# Mutating a nanobody against a sigma factor region 4 domain

An exposed isoleucine, with an arginine and a lysine nearby on the same helix, lay in the middle of the site that this nanobody covered. The target was an RNA polymerase sigma factor 70 region 4 type 2 domain-containing protein from Eubacteriales. All structures and binding effects described here were computed, not measured.

Target sequence: MQNNLTLYANSKEAHFKMLYSAFDIVNNINEKIAELSSSAGDNNLSMYEIERLKNAKNELLRKRIRFIKFSAMLPYKQEKVLEMRCEKGMSWKSIATALQLGVATVKQIFNQIETDAEKYGGIF

Starting nanobody: QVQLVESGGGLVQAGGSLRLSCAASGIISNIELVGWYRQAPGKERELVAGILSVDGETYYADSVKGRFTISRDNAKNTVYLQMNSLKPEDTAVYYCAAYVRGRILLKYWGQGTQVTVSS

Co-folded model of the target and the binder:
Amino acid sequence: MQNNLTLYANSKEAHFKMLYSAFDIVNNINEKIAELSSSAGDNNLSMYEIERLKNAKNELLRKRIRFIKFSAMLPYKQEKVLEMRCEKGMSWKSIATALQLGVATVKQIFNQIETDAEKYGGIF
Amino acid sequence: QVQLVESGGGLVQAGGSLRLSCAASGIISNIELVGWYRQAPGKERELVAGILSVDGETYYADSVKGRFTISRDNAKNTVYLQMNSLKPEDTAVYYCAAYVRGRILLKYWGQGTQVTVSS
């Protein structure tokens, strides 16, 4: 079942990565909508697909806004762990070295971020 | 691509008020959120208040709710933090931050402005 772009995120970590790059996804959705609007006549299938894409885009943007608010509320070090892992794509070891922490500690911080994001709601 | 300049800090007696300003310049159309943070000596930087660009929604840390108000003047590209009923525990360096939409989420920080509340 792959008819919603957000369904490709199989883990909380993958979801965070997707939300960091949400505007690349939005741009791709907008391009698809423009193609469907200009090349296909107004038929029921094309109109249904455009509506589905618009809904998916709006949901993604809503989740991104919620995610930015959530990430801004994190303690500074926790926000750095989230950014390094999910935006910059750093390994656990590289993050641990950069922050002068143990790898186990970095993973514990990340697990807490995932738990807190779920409790916050509206992100996943 | 975004520059933030804070002003308005200073020394004030407990119960007093200060208004902090965060003037934004550069490519500001992509700012998604402006936040005020503070860092007291020996403590981790913490969010105080934020304002979302999309709808102007505001939010506050519990410790300042009801005393501080964040607002935006779009004509001046400036975000304000009105701080009323100040307490000694509000003493910190206050920083403005902007979260900017791009291919990645970029964060820009101002230089900070000192707020000192004496009893």

Residues are numbered sequentially along each chain, without an antibody numbering scheme. In the starting model, binder Glu32, Leu33, Tyr99 and Leu105 surrounded target Ile68. CDR2 faced target Ile65, Lys69 and Met73, the framework reached target Tyr76, and CDR3 met the acidic target residues Glu79, Glu83 and Glu87. Each mutant was made from, and compared with, the best design so far, called the baseline.

## Leu105Tyr

The Leu105Tyr mutant showed reduced predicted binding to the target. In CDR3, Leu105 had rested against target Tyr20 and Ile68 while its backbone hydrogen-bonded to target Glu87. The mutant could not be placed reliably, so the tyrosine's contacts were unknown, but its longer, rigid side chain may have fitted the space poorly. Leucine stayed.

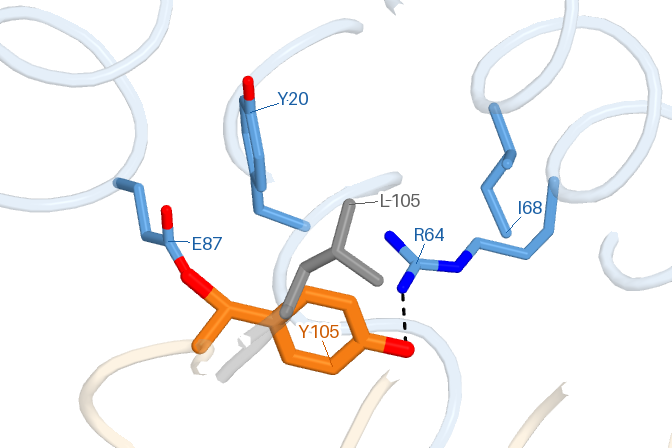
Leu105Tyr near target Tyr20, Arg64, Ile68 and Glu87, with the old side chain in gray, the new one in orange and target residues in blue. Each close-up shows one of several predicted models, with close polar atoms joined by dashes; a bond that most other predictions lack is treated as absent in the text.

## Leu106Pro

When Leu106Pro was introduced, binding was predicted to weaken greatly. Leu106 had made no consistent contact with the target, and the mutant had no dependable pose. Proline restricts the backbone and removes an amide hydrogen, so it may have distorted CDR3 beside Leu105. The mutation was dropped.

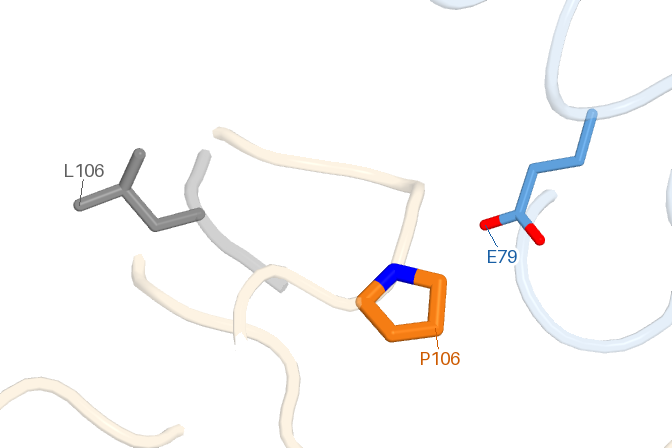
Leu106Pro, laid onto the earlier design's pose, with target Glu79.

## Leu52Ile

Upon Leu52Ile, the complex was predicted to form more readily. Leu52 in CDR2 had leaned on target Ile65, whereas isoleucine only grazed target Ile65 and Lys69. The swap kept the hydrophobic bulk and moved the branch toward the backbone, but the contacts did not explain the gain. This mutant became the baseline.

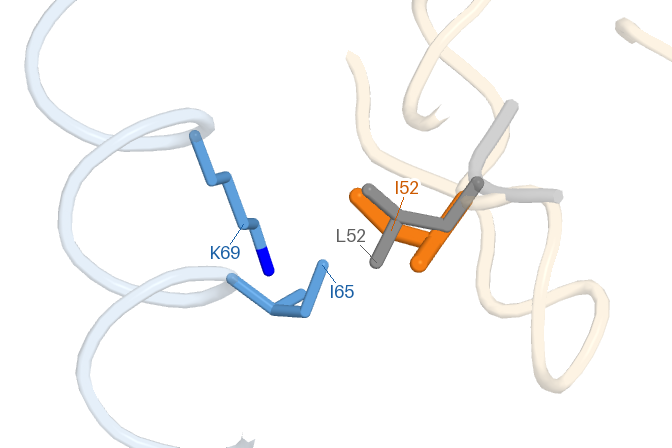
Leu52Ile with target Ile65 and Lys69.

## Arg103Ser

The computed effect of Arg103Ser on binding was about neutral. This CDR3 arginine had no stable partner at that stage, and serine merely brushed target Asp24, so there was apparently little to lose or gain. The baseline kept arginine.

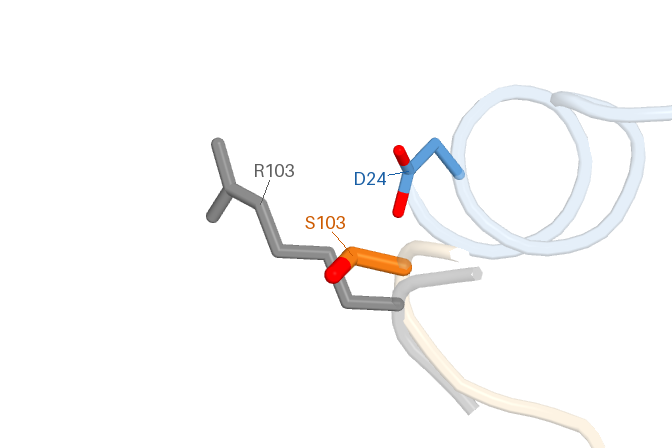
Arg103Ser with target Asp24.

## Glu32Phe and Tyr59Arg

Within the binder, Glu32Phe with Tyr59Arg sharply decreased predicted affinity. Glu32 in CDR1 had formed a salt bridge with target Arg64, and Tyr59 in CDR2 had lain against target Lys69 and Met73. No trustworthy pose emerged. Losing the bridge or bringing a positive charge near target Lys69 could each have hurt, and the pair was discarded.

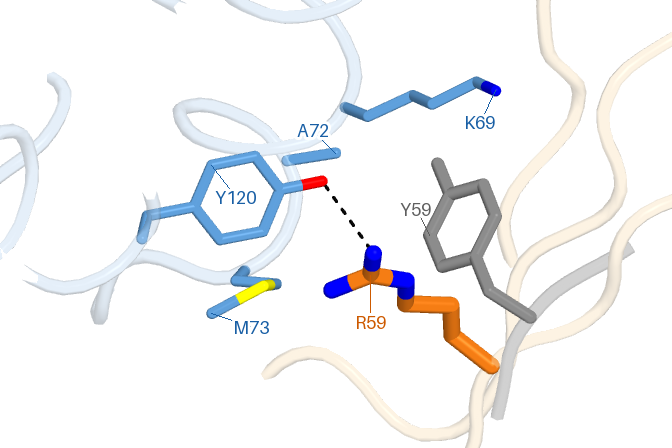
Tyr59Arg with target Lys69, Ala72, Met73 and Tyr120.

## Ile104Thr

The Ile104Thr mutant showed greatly improved binding in the prediction. Ile104 in CDR3 had simply pressed against target Glu87. Threonine kept that contact, hydrogen-bonded to the glutamate, touched target Tyr20 and made a backbone hydrogen bond to target Arg64. Elsewhere, binder Glu32 gained contact with target Ile68, while binder Leu105 lost its backbone bond to Glu87.

Threonine is branched like isoleucine but carries a hydroxyl, which probably made it a better neighbor for a carboxylate. The mutation was carried forward.

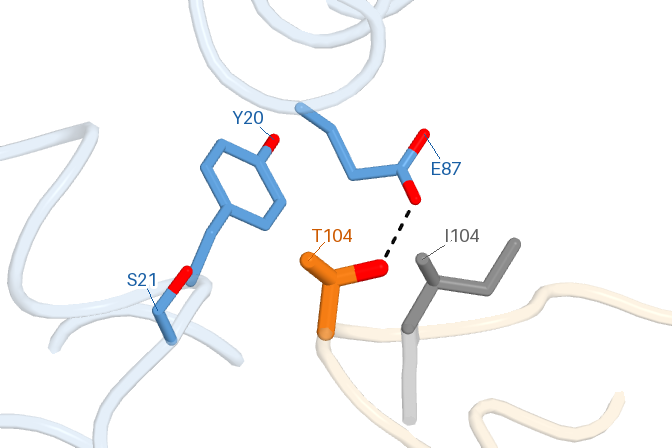
Ile104Thr with target Tyr20, Ser21 and Glu87.

## Thr104Trp

With Thr104Trp introduced, binding was expected to weaken. Tryptophan still lay against target Glu87 but lacked threonine's hydrogen bonds and its contact with target Tyr20. Binder Leu105 regained its backbone bond to Glu87, yet binder Glu44 lost contacts with target Tyr76 and Lys77, and binder Tyr99 lost its packing against target Glu79. These distant changes suggested that the bulky ring shifted the whole nanobody. Threonine remained.

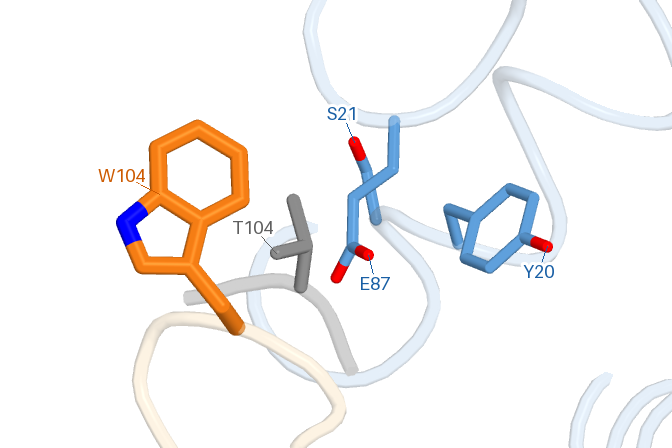
Thr104Trp with target Tyr20, Ser21 and Glu87.

## Leu105Ala

Upon Leu105Ala, the modelled complex formed far less readily, and no reliable pose was found. A methyl group probably could not span target Tyr20 and Ile68 as leucine had. Together with the tyrosine mutant, this suggested a space suited to a medium-sized hydrophobic side chain, and leucine was retained.

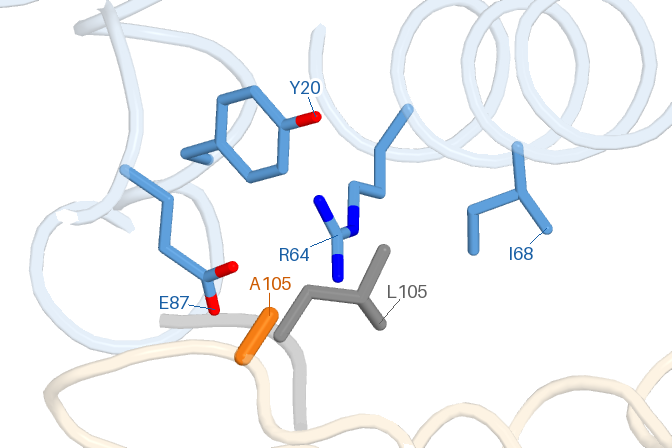
Leu105Ala with target Tyr20, Arg64, Ile68 and Glu87.

## Ile28Thr

The predicted effect of Ile28Thr was essentially neutral. Neither side chain at this CDR1 position engaged the target steadily, so the added hydroxyl presumably had no partner there. The baseline was unchanged.

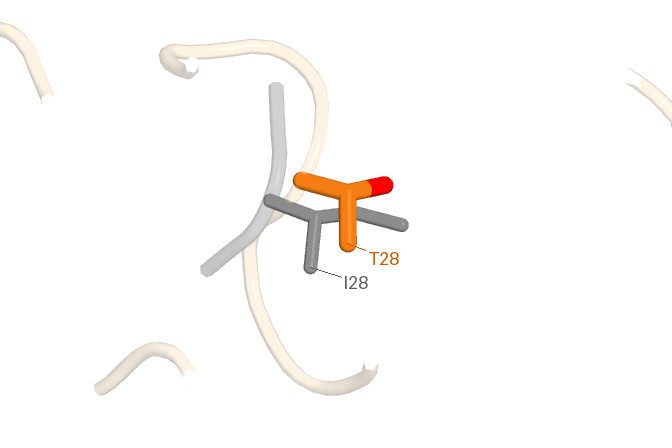
Ile28Thr, with no target residue close enough to be drawn.

## Ile52Trp and Tyr59Arg

Together, Ile52Trp and Tyr59Arg greatly decreased the binder's computed affinity. Position 52 traded target Ile65 for Lys69, while position 59 kept target Met73 but lost Lys69. Binder Val54 gained contact with Ile65, and binder Asp55 and Arg103 formed salt bridges with target Lys69 and Asp24, respectively.

However, binder Tyr99 left target Ile68, and binder Thr104 lost target Tyr20 and Arg64. The new bridges apparently could not offset the disturbed fit. Neither mutation could be blamed alone, and neither was kept.

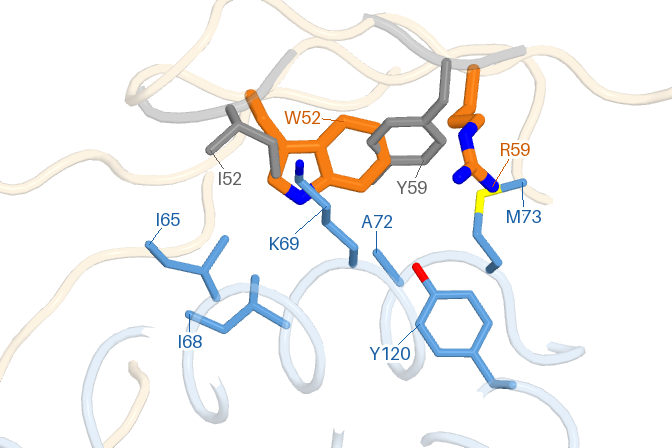
Tyr59Arg and Ile52Trp with target Ile65, Ile68, Lys69, Ala72, Met73 and Tyr120.

## Arg103Gln and Leu105Ser

The mutant carrying Arg103Gln and Leu105Ser showed much weaker predicted binding, and its placement was uncertain. Arg103 had only skimmed target Tyr20, Ser21 and Asp24, whereas Leu105 had nestled against target Tyr20 and Ile68. Given the alanine result, the small, polar serine was the likelier cause, although it was not tested alone. Both mutations were set aside.

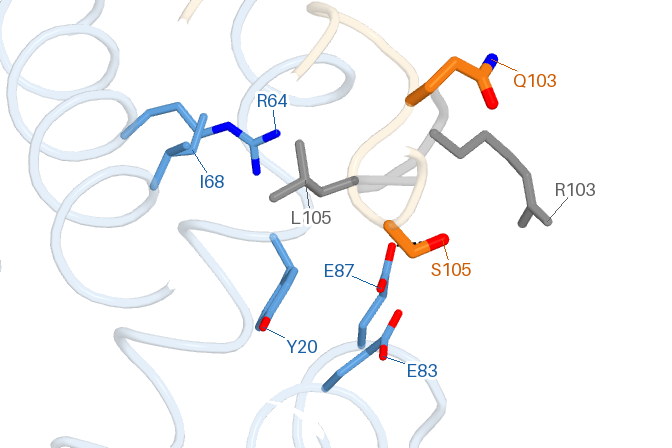
Leu105Ser and Arg103Gln with target Tyr20, Arg64, Ile68, Glu83 and Glu87.

## Leu106Phe

When Leu106Phe was introduced, predicted binding stayed about the same. Leucine had lacked a lasting contact, and phenylalanine only just reached target Glu87. A nonpolar ring presumably offered little to that carboxylate, and the baseline stood.

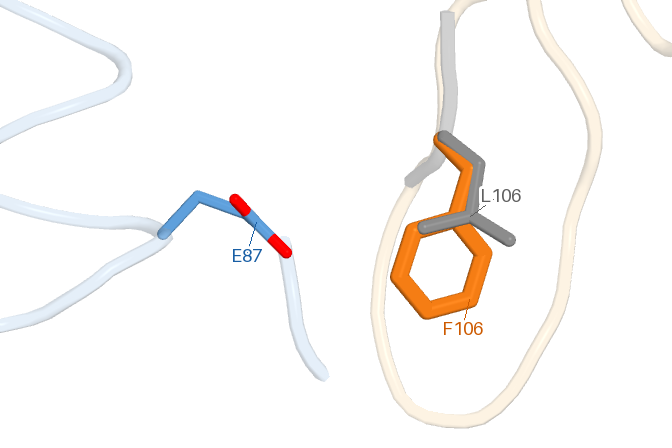
Leu106Phe with target Glu87.

## Ile52Leu and Leu106Lys

Upon Ile52Leu and Leu106Lys, the complex was computed to form more readily. The restored Leu52 lay against target Lys69 instead of Ile65, and Lys106 formed a salt bridge with target Glu87. Binder Leu105 gained a backbone-to-backbone hydrogen bond with target Tyr20. Binder Tyr99 exchanged its packing against target Glu79 for contact with Ser71 and a hydrogen bond to the backbone of Ala72, while binder Thr104 let go of target Tyr20 and Arg64.

The new charge pair was a plausible source of the gain, especially as isoleucine had earlier been favored at 52, but no mutant isolated it. Both mutations entered the baseline.

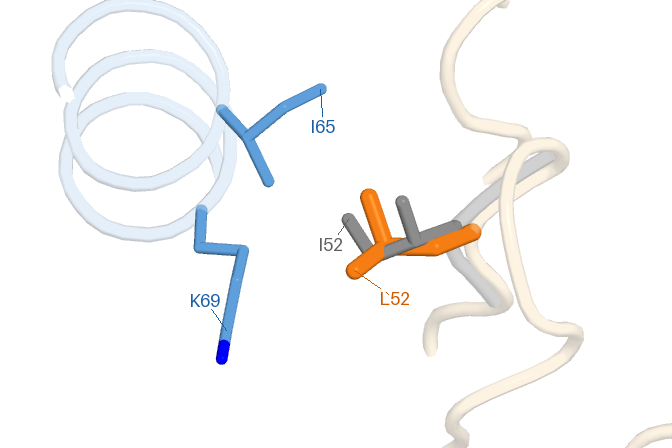
Ile52Leu with target Ile65 and Lys69.

## Arg103Asn and Leu105Val

The modelled effect of Arg103Asn with Leu105Val on binding was strongly negative. In this baseline, Arg103 formed a salt bridge with target Asp24, which the neutral asparagine scarcely reached. Valine still met target Tyr20 and Ile68 but lost leucine's contact with target Phe67 and its backbone bond to Tyr20.

Binder Glu32 also left Ile68, and binder Tyr99 lost target Ser71 and its bond to Ala72 while regaining Glu79. Lost charge and shorter reach may both have contributed, and the pair was rejected.

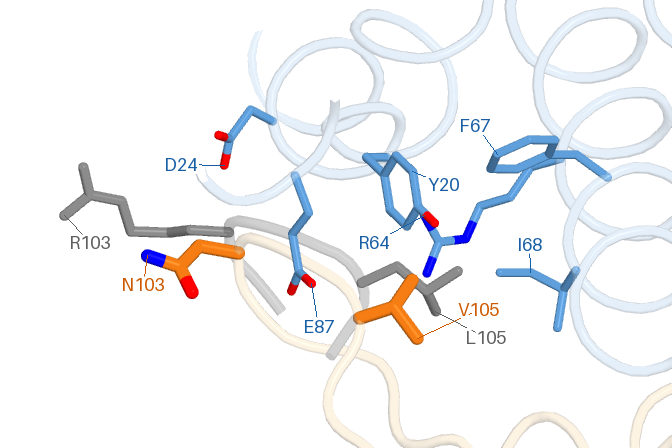
Leu105Val and Arg103Asn with target Tyr20, Asp24, Arg64, Phe67, Ile68 and Glu87.

## Glu57Ser and Tyr59Ile

Within CDR2, Glu57Ser with Tyr59Ile left predicted affinity about the same. Serine gave up the salt bridge to target Lys69, while isoleucine preserved the contact with target Met73. Binder Leu47 and Val54 picked up target Ala72 and Ile65, respectively. Either the bridge was worth little or the new packing compensated for it. The pair was not adopted.

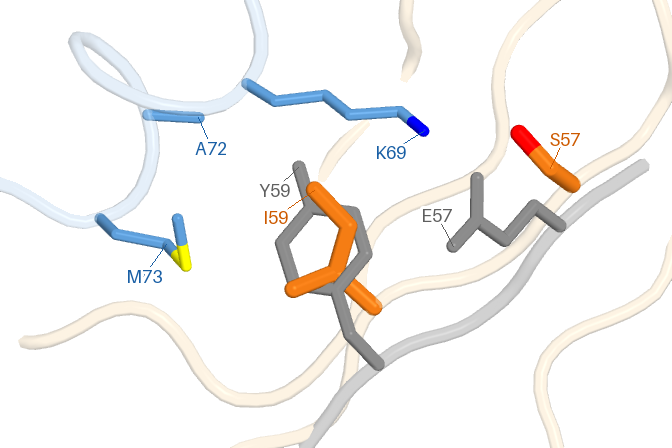
Tyr59Ile and Glu57Ser with target Lys69, Ala72 and Met73.

## Glu32Tyr

The Glu32Tyr mutant showed greatly reduced predicted binding. Like glutamate, tyrosine lay against target Arg64 and Ile68, but a hydrogen bond replaced the salt bridge to Arg64, and binder Tyr99 lost target Ser71. Because the local packing survived, the missing negative charge was the likeliest explanation. Glutamate was kept.

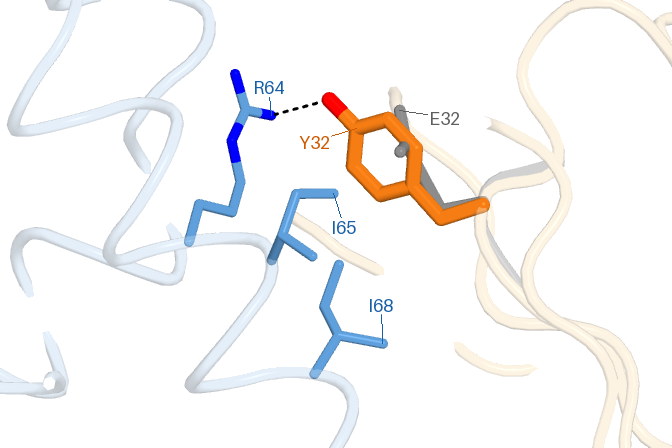
Glu32Tyr with target Arg64, Ile65 and Ile68.

## The resulting design

The best design was the one produced by Ile52Leu and Leu106Lys. Since position 52 had reverted, it differed from the start only by Ile104Thr and Leu106Lys. It was predicted to bind far better than the starting nanobody, and its interface was modelled with confidence.

Final sequence: QVQLVESGGGLVQAGGSLRLSCAASGIISNIELVGWYRQAPGKERELVAGILSVDGETYYADSVKGRFTISRDNAKNTVYLQMNSLKPEDTAVYYCAAYVRGRTLKKYWGQGTQVTVSS

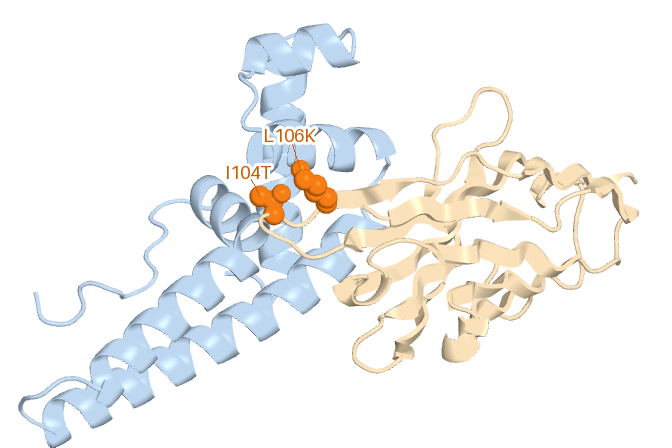
The whole final complex, with the target in pale blue, the binder in pale orange and the side chains that differ from the start as orange spheres.

## What this target wanted from a binder

The predictions favored hydrophobic cover over target Ile68, bordered by complementary charges. Binder position 105 preferred leucine, which reached target Tyr20, Phe67 and Ile68, and position 32 preferred glutamate opposite target Arg64. Beside target Glu87, they favored a small hydroxyl-bearing residue at binder 104 and, less certainly, lysine at 106. Binder Arg103 ended up paired with target Asp24, though its own contribution was unresolved. Binder Leu33, Tyr99 and the framework contacts persisted but were never mutated.

CDR2 appeared more tolerant, accepting leucine or isoleucine at 52, and serine at 57 together with isoleucine at 59. The predictions argued against shortening or enlarging Leu105, aromatic replacements for Glu32, tryptophan at 104 and proline at 106. Arginine at 59 was also suspect, although it was only tried alongside other mutations.